Q: The target is an acetyltransferase from bacteria, and the chain shown may be only one domain of it. The binder is a nanobody, and residues are numbered straight along each chain.
Target sequence: MSRESDRRLAERVRSACIEAALAGYENASISGLCHEGAWEAAISAIRMVDLSELLVSNRDVRPQT
Starting nanobody sequence: DVQLQESGGGSVQAGGSLTLSCTASGLHVRVMPMGWYRQAPGKERELIATIEFRGPTAYKDSVQGRFIITRDNTGDNTKSTVTLQMNRLKPEDTAVYYCNTESLLYGKQTWGQGTRVTVSS

In silico complex, binder last:
């Protein structure tokens, strides 16, 4: 377990959380929620990100700095 | 939905270099990891290089040190461009190369049409 592998995992978590927040906000907006409601939906989406799948790294490649 | 367009394939002599490019278009594509796969005749498609939103990369052992993936996320937030610089090419690198994105939220992968690379001895 290398620091490069940890860094890659950390960046994948960051990416998943940003994707979740963006999707949550937009889905709430489409459903007619105001900005405050859409913001709360974005935060809720971050809390619900499934980290289990992110921990199963693609084993065919090796992280590099 | 994400749309992918690869370019840069062609024929080159062994020892040569070639640069592949892929532009991904779509809502939120900029924060998704991107990568390159390849499929040689009669073989399974294999992952060879990936790059994350903020830059961390990973490579298959067979291309490590010869191939370089880079990413340009500047400009339009609905586009992301990756480049695969392929150096010291070998006949074994002959394959169709596919650009790929992955939604980490949904676990969905999206693929381009592929670009053919032929390396002659």
């Amino acid at each position: 377990m290398s620091r490069e592998s940890d860094r890659r995992l950390a960046e994948r978590v960051r990416s998943a959380c940003i994707e979740a927040a963006l999707a949550g906000y937009e889905n709430a907006s489409i459903s007619g929620l105001c900005h405050e409601g859409a913001w709360e939906a974005a935060i809720s989406a971050i809390r619900m990100v499934d980290l289990s799948e992110l921990l199963v790294s693609n084993r065919d490649v090796r992280p590099q700095t | 939905d994400v749309q992918l367009q690869e370019s840069g394939g062609g024929s080159v002599q062994a020892g040569g270099s070639l640069t592949l490019s892929c532009t991904a278009s779509g809502l939120h594509v900029r924060v998704m990891p991107m990568g390159w796969y390849r499929q040689a005749p009669g073989k399974e498609r294999e992952l060879i290089a990936t790059i994350e939103f903020r830059g961390p990369t990973a490579y298959k052992d067979s291309v490590q040190g010869r191939f370089i993936i880079t990413r340009d996320n500047t400009g339009d937030n609905t586009k992301s461009t990756v480049t695969l610089q392929m150096n010291r090419l070998k006949p074994e690198d002959t394959a169709v190369y596919y650009c790929n994105t992955e939604s980490l939220l949904y676990g969905k992968q999206t693929w381009g049409q592929g670009t053919r690379v032929t390396v002659s001895s």
Every contact and verdict here comes from a model's prediction of the bound complex, not from a laboratory measurement. The starting nanobody is the first incumbent. Round one takes the mutation Thr57 to Lys, in CDR2. How does it fare?

A: The calculation is indifferent: the variant ranks level with the incumbent, which stays. Modelled Thr57 pairs backbone to backbone with the target's Gln64, and its side chain also hydrogen-bonds to that residue's backbone. Lys57 keeps only the backbone pairing, and the binder's own Gln64 loses its hydrogen bond to the target's Gln64. The retained backbone pairing probably carries most of this residue's value.

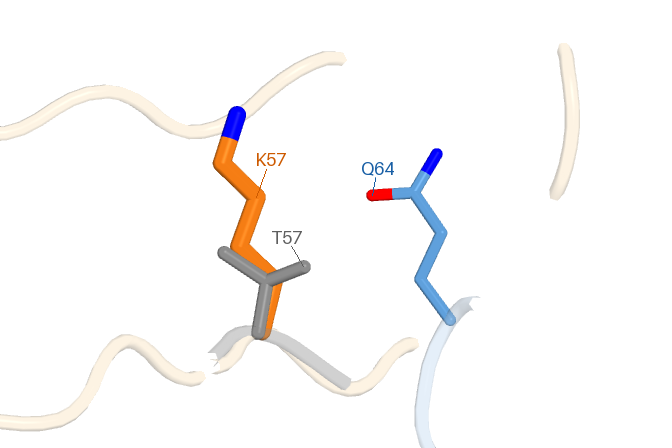
Modelled close-up of Thr57 to Lys near the target's Gln64, with the old side chain in gray, the new one in orange and the target in blue. The close-ups each come from a single predicted structure, whose polar contacts are dashed; the discussion ignores those that don't recur across predictions.

Q: The next round combines three mutations on the same incumbent: Pro33 to Trp in CDR1, Arg54 to Asn in CDR2 and Leu104 to Ile in CDR3. What happens?

A: The trio is strongly disfavored by the calculation, and the incumbent stays. In the incumbent, Pro33 just grazes the target's Arg12. Arg54 lies against Glu11, though near the like-charged Arg14, and Leu104 nestles against Arg12, Ala16 and Leu54 while its backbone hydrogen-bonds to Glu19. The model can't place the triple variant reliably, so its new contacts are unknown. The bulk of Trp may be a problem, but this round can't divide the blame.

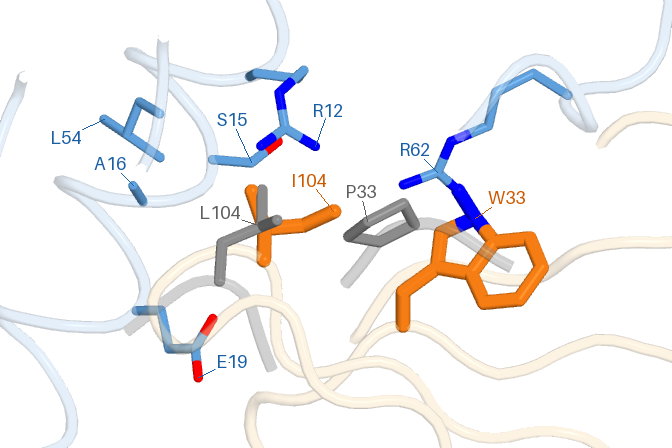
Modelled close-up of Leu104 to Ile and Pro33 to Trp, with the target's Arg12, Ser15, Ala16, Glu19, Leu54 and Arg62.

Q: Arg54 can be examined alone, then. What does Arg54 to Ser do to the incumbent?

A: It is disfavored by the calculation, so Arg54 remains. The long, positive side chain rests against the target's negative Glu11, with Arg14 close enough to repel it somewhat. Ser is short and uncharged. No dependable position is predicted for the variant, but a plausible inference is that losing the attraction to Glu11 costs more than escaping Arg14 gains.

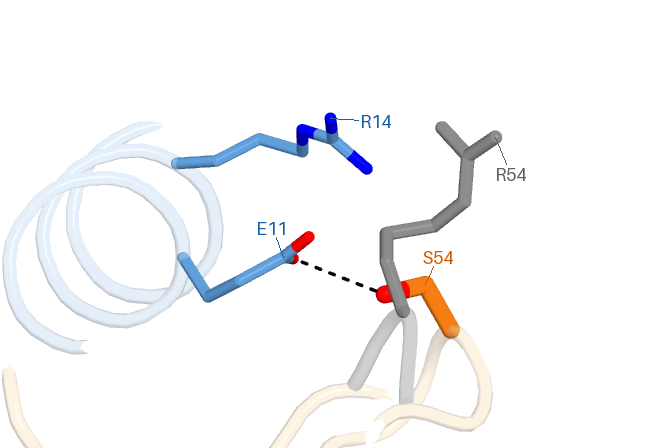
Modelled close-up of Arg54 to Ser beside the target's Glu11 and Arg14.

Q: Turn to CDR1, where Leu27 sits at the edge of the interface. What about Leu27 to Asn?

A: No real change: the calculation rates the two designs about equal, and the incumbent is kept. Leu27 makes only slight contact with the target's Glu26, whereas Asn27 is modelled hydrogen-bonding to it. A polar side chain suits an acidic neighbor, yet the added bond brings no predicted advantage. Perhaps a single contact at the rim counts for little.

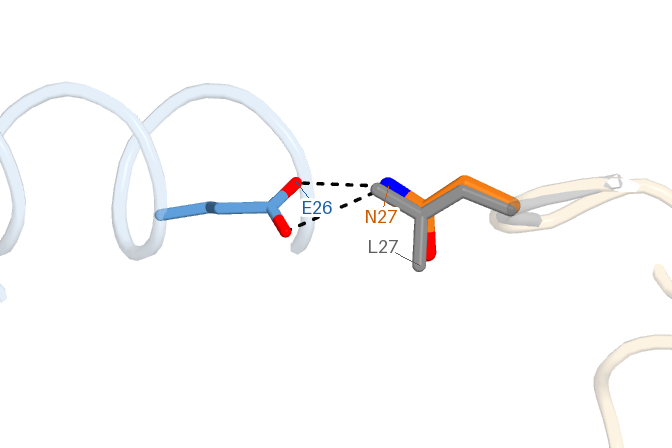
Modelled close-up of Leu27 to Asn beside the target's Glu26.

Q: Pro33, also in CDR1, was part of the triple variant. How does the incumbent take Pro33 to Ala by itself?

A: Badly. This mutation is strongly disfavored by the calculation, and Pro33 stays. That is surprising from the contacts alone, since Pro33 only brushes the target's Arg12. The variant has no reliably predicted pose to compare. Proline is more rigid than alanine, so it may help hold the loop in shape, but the contacts themselves don't explain so large a drop.

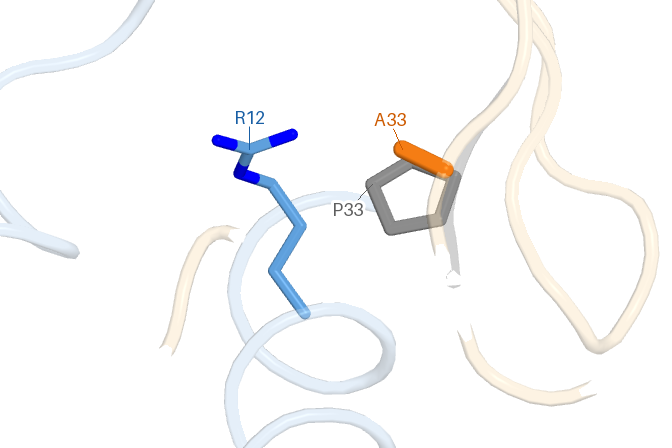
Pro33 to Ala near the target's Arg12, with the variant laid onto the earlier design's modelled pose.

Q: Tyr59 lies at the end of CDR2, close to the target's Arg62 and Gln64. What does Tyr59 to Asp do?

A: It is disfavored by the calculation, and the incumbent keeps its Tyr. Tyr59 pairs backbone to backbone with the target's Arg62 and lays its side chain against Gln64. An acid near Arg62 might look attractive on paper. However, the model finds no trustworthy placement for the Asp variant, and the loss of a broad aromatic surface is a likely part of the cost.

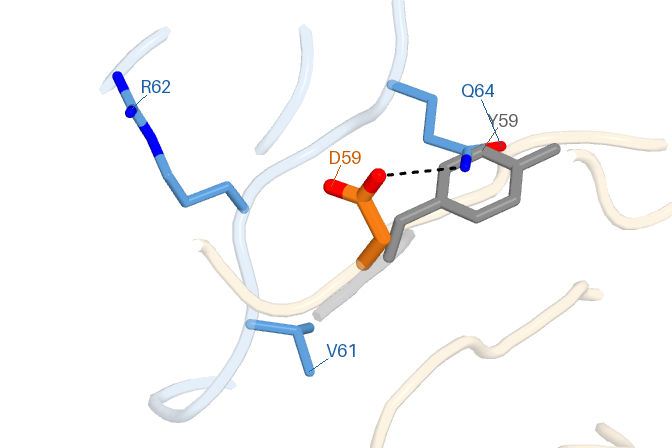
Modelled close-up of Tyr59 to Asp near the target's Val61, Arg62 and Gln64.

Q: One position earlier is Ala58, a small CDR2 residue touching the target's Arg8, Val61 and Arg62. Does Ala58 to Leu help by filling more space?

A: No, it is disfavored by the calculation, so Ala58 stays. The modelled binder shifts, and Leu58 ends up against the target's Glu4 instead. Elsewhere in CDR2, Glu52 loses its packing on Arg8 and Arg12 along with its salt bridge to Arg12. The likely reason is size: the larger side chain doesn't seem to fit where Ala does, and good charge contacts are lost in the move.

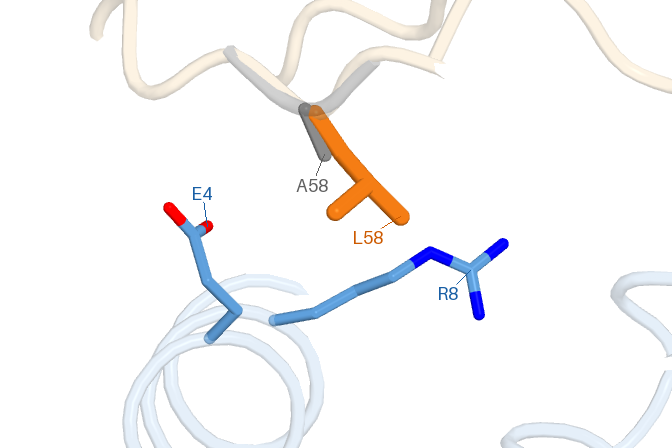
Modelled close-up of Ala58 to Leu with the target's Glu4 and Arg8, the old binder being laid onto the new pose.

Q: Back to CDR3. What if Leu104 to Ala is tried alone on the incumbent?

A: The calculation strongly disfavors it, and Leu104 is retained. This side chain sits against the target's Arg12, Ala16 and Leu54, while its backbone hydrogen-bonds to Glu19. Ala could in principle keep the backbone bond but offers far less greasy surface. The variant's pose is too uncertain to show which contacts survive; lost hydrophobic packing is the natural inference.

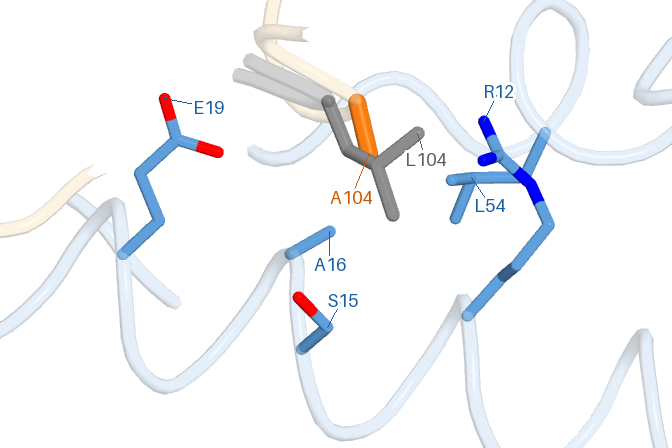
Modelled close-up of Leu104 to Ala with the target's Arg12, Ser15, Ala16, Glu19 and Leu54.

Q: Its neighbor Ser103, also in CDR3, hydrogen-bonds to the target's Glu19. How does Ser103 to Asp turn out?

A: It is strongly disfavored by the calculation, leaving the incumbent in place. Ser is small, neutral and able to share a hydrogen bond with Glu19. Asp brings a negative charge toward a residue that is already negative, so repulsion is the probable trouble. The model offers no settled pose for this variant.

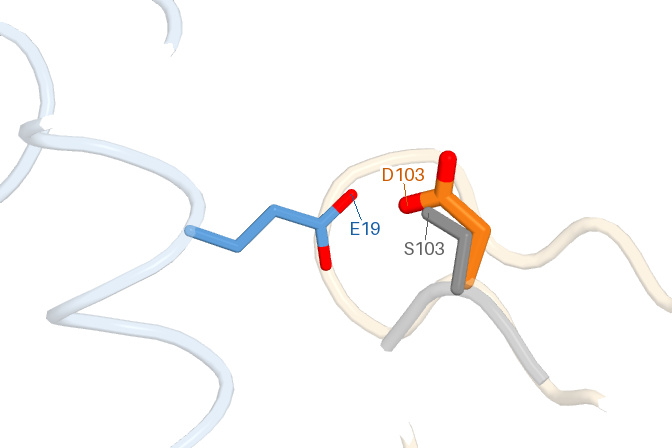
Modelled close-up of Ser103 to Asp beside the target's Glu19.

Q: Phe53, in CDR2, rests on the target's Ile18. What follows from Phe53 to Leu?

A: The calculation disfavors this one too, and Phe53 remains. Leu is still hydrophobic but lacks the flat aromatic ring. No firm pose emerges for the variant, so the reason stays open; a poorer fit against Ile18 is possible, but the contacts can't confirm it.

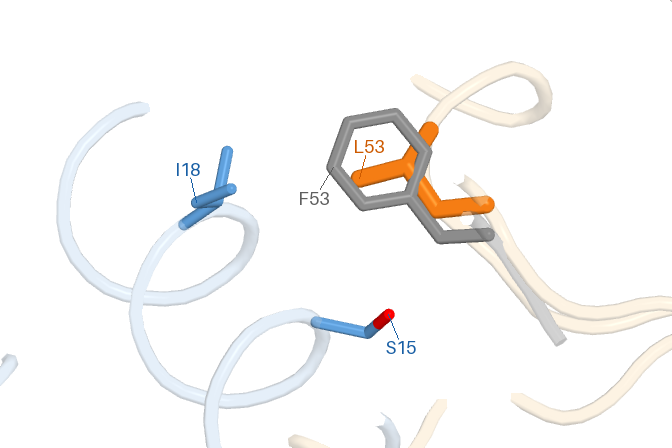
Modelled close-up of Phe53 to Leu near the target's Ser15 and Ile18.

Q: Leu105, in CDR3, lies against the target's Glu19 and Ala20, and its backbone hydrogen-bonds to Glu19. What about Leu105 to Ala?

A: It is favored by the calculation and becomes the new incumbent. Ala105 keeps the backbone bond and still touches both residues. Around it, Met32 and Tyr106 now pack on Glu19, and Tyr106 also reaches Ala23. Some contacts disappear: Phe53 with Ile18, Ala58 with Arg62, and the binder's Gln64 with the target's Gln64. A smaller side chain probably lets the neighboring residues settle closer.

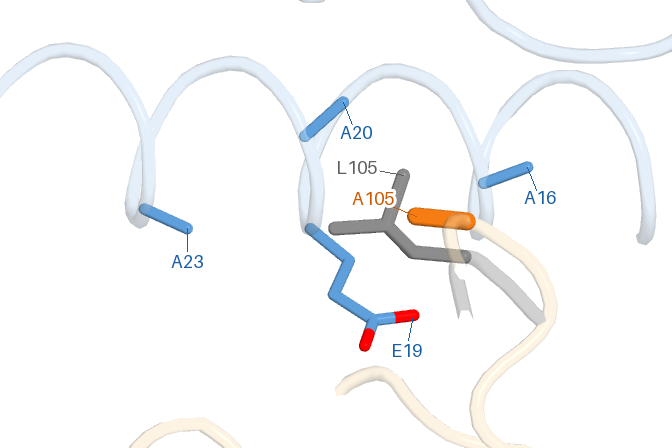
Modelled close-up of Leu105 to Ala with the target's Ala16, Glu19, Ala20 and Ala23.

Q: With Ala105 in the incumbent, Ser103 to Asp can be put to the test again. Does the new background change the answer?

A: It doesn't: the mutation is again strongly disfavored by the calculation, and Ser103 stays. This time the pose can be read, and it places Asp103 near the like-charged Glu19 with the hydrogen bond gone. His28 loses its bond to Glu26, while Val31 and Tyr106 lose their packing on Glu19. Some contacts appear elsewhere, including Phe53 on Arg14, but they don't make up for it. Charge repulsion fits both results.

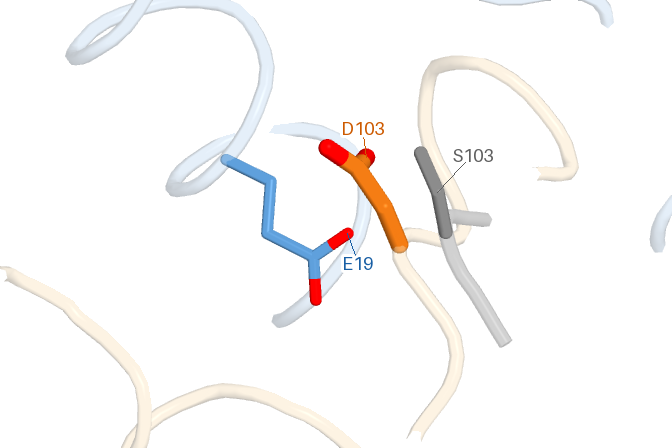
Modelled close-up of Ser103 to Asp beside the target's Glu19, on the design carrying Ala105.

Q: Phe53 has also changed its surroundings, now only skimming the target's Glu11, Ser15 and Ile18. What does Phe53 to Ala do here?

A: This mutation is favored by the calculation, and Ala53 joins the incumbent. Ala53 itself touches little, just the edges of Glu11 and Ser15, but Glu52 gains packing on Glu11. A large ring with few partners may simply have been in the way. Leu was disfavored here on the earlier background, so the two results aren't a direct comparison of Leu with Ala.

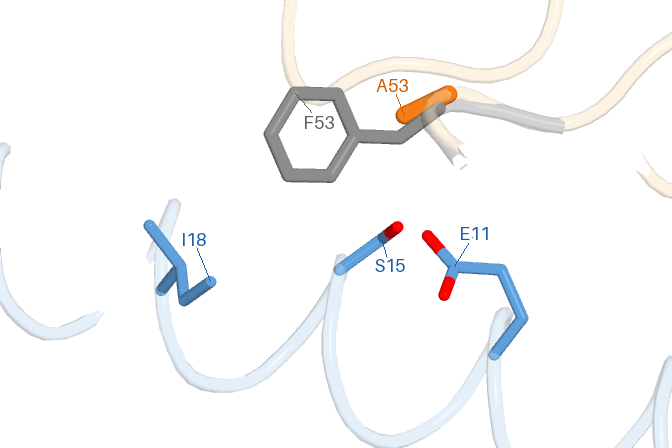
Modelled close-up of Phe53 to Ala with the target's Glu11, Ser15 and Ile18.

Q: Tyr59 returns, this time as Tyr59 to Glu. Does a longer acid do better?

A: It is disfavored by the calculation, so the incumbent holds on to Tyr59. Glu59 keeps the backbone pairing with the target's Arg62 but loses the packing on Gln64. With Asp also disfavored, the aromatic surface looks like the part an acid can't replace, even next to a positive residue.

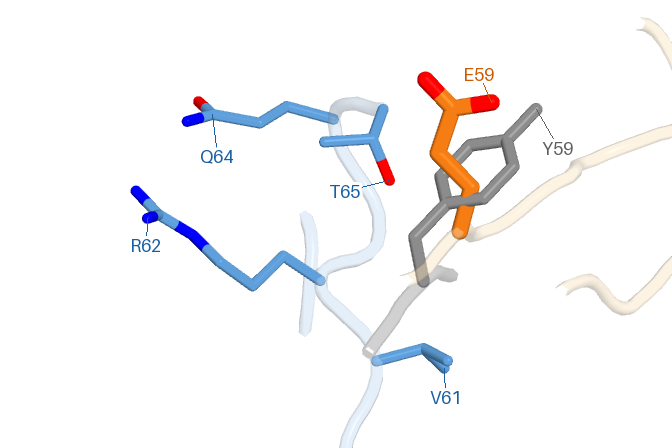
Modelled close-up of Tyr59 to Glu with the target's Val61, Arg62, Gln64 and Thr65.

Q: Another triple follows: Thr50 to Trp and Pro56 to Tyr in CDR2, with Tyr106 to Phe in CDR3. What is the verdict?

A: The set is strongly disfavored by the calculation, and none of it is carried forward. In the incumbent, Thr50 hydrogen-bonds to the target's Arg8, Pro56 packs on Arg8 and Glu11, and Tyr106 packs on Glu19 and Ala23. The variant's pose is unreliable. Two much bulkier CDR2 side chains could crowd the surface, though no single mutation can be held responsible.

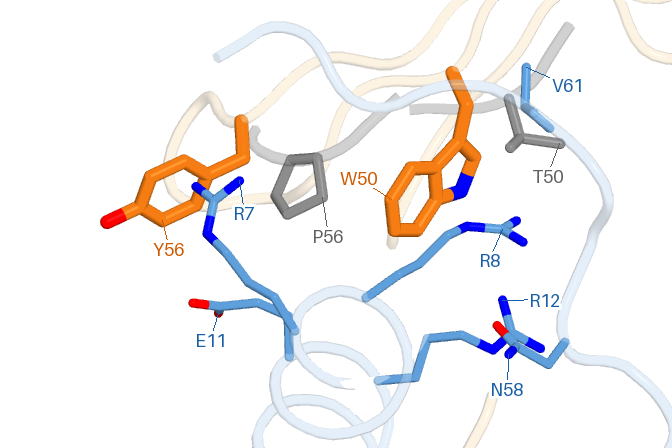
Modelled close-up of Pro56 to Tyr and Thr50 to Trp with the target's Arg7, Arg8, Glu11, Arg12, Asn58 and Val61.

Q: Met32, in CDR1, packs on the target's Glu19. What does Met32 to Arg achieve?

A: The calculation sees no meaningful difference, and Met32 stays for now. Arg32 keeps the packing and adds a salt bridge to Glu19, a sensible match of opposite charges. Even so, the predicted ranking doesn't move; the cost of drawing charged groups out of water may offset the gain.

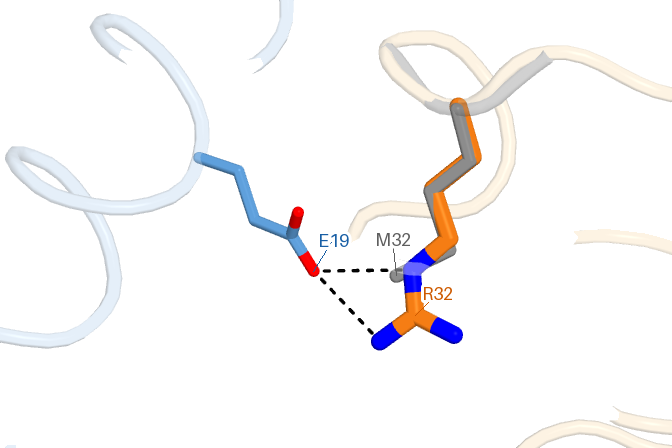
Modelled close-up of Met32 to Arg beside the target's Glu19.

Q: Arg54 is now seen bonding to Glu11 through its backbone as well as packing on it. How does Arg54 to Thr compare?

A: It is disfavored by the calculation, and the incumbent keeps Arg54. Thr54 does hydrogen-bond to Glu11, but the backbone bond and the packing are gone. Val31 also loses its backbone bond to Ser15, and Glu52 its packing on Arg8 and Glu11. As with Ser, a short neutral side chain seems a poor stand-in for a long positive one beside Glu11.

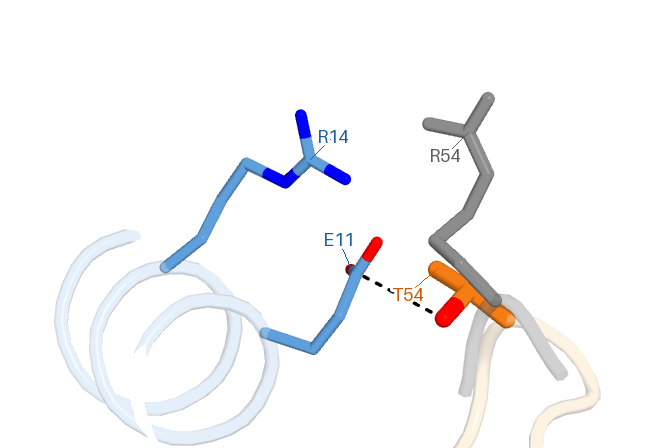
Modelled close-up of Arg54 to Thr beside the target's Glu11 and Arg14.

Q: The next set joins His28 to Tyr and Met32 to Arg, both in CDR1, with Ser103 to Asn in CDR3. Where does it rank?

A: The combination is favored by the calculation and replaces the incumbent. Tyr28 keeps its packing on the target's Leu22 but gives up the bond to Glu26. Arg32 forms the salt bridge with Glu19, and Asn103 keeps its hydrogen bond there while adding packing. Some contacts go, including Glu102's salt bridge with Arg12 and Leu104's backbone bond to Glu19. Neutral and positive groups around Glu19 make chemical sense, but Arg32 alone made no difference, and the share due to each mutation is unknown.

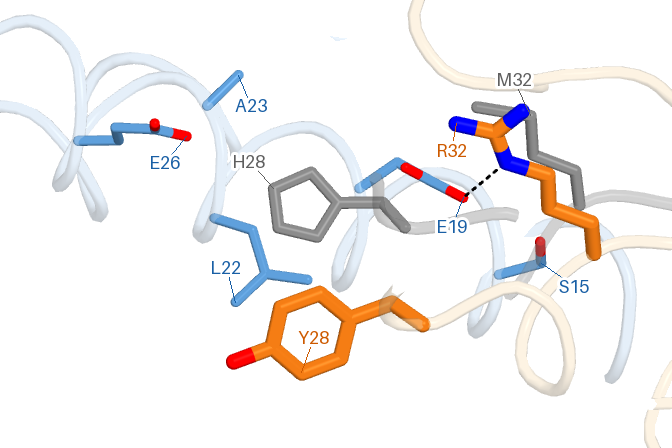
Modelled close-up of His28 to Tyr and Met32 to Arg with the target's Ser15, Glu19, Leu22, Ala23 and Glu26.

Q: Which design stands as the overall best, and how far is it from the start?

A: It is this latest incumbent, strongly favored over the start by the calculation. It carries five mutations: His28 to Tyr, Met32 to Arg, Phe53 to Ala, Ser103 to Asn and Leu105 to Ala.
Final nanobody sequence: DVQLQESGGGSVQAGGSLTLSCTASGLYVRVRPMGWYRQAPGKERELIATIEARGPTAYKDSVQGRFIITRDNTGDNTKSTVTLQMNRLKPEDTAVYYCNTENLAYGKQTWGQGTRVTVSS

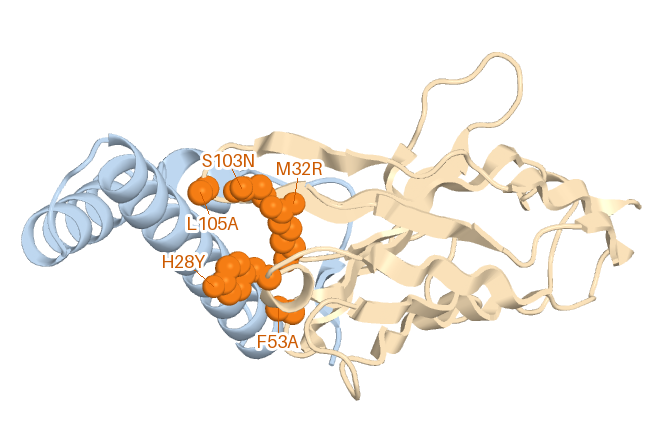
The whole modelled final complex, with the target in pale blue, the binder in pale orange and the side chains that differ from the start as orange spheres.

Q: What, then, does this target want from a binder?

A: The predictions favor matching its charges. Glu52 bridges the positive Arg8 and Arg12, and Asp61 bridges Arg62; neither was varied, so their importance is inferred from contacts alone. Position 54 calls for a long positive side chain beside Glu11, since Ser and Thr are each disfavored. Near Glu19, position 103 should avoid a negative charge: Ser works, and Asn appears in a favored combination.

Leu104 should keep its greasy bulk against Arg12, Ala16 and Leu54. Tyr59 should stay aromatic rather than acidic. Small side chains suit positions 58 and 105, and Ala also suits 53 once 105 is Ala. Pro33 is best left alone, though its contacts don't show why. Positions 27 and 57 look tolerant of the one change tried at each. Tyr28 and Arg32 are reasonable choices, with their separate contributions unsettled. Above all, the predictions advise against adding bulk merely to fill space, and against counting a new hydrogen bond or salt bridge as a sure gain.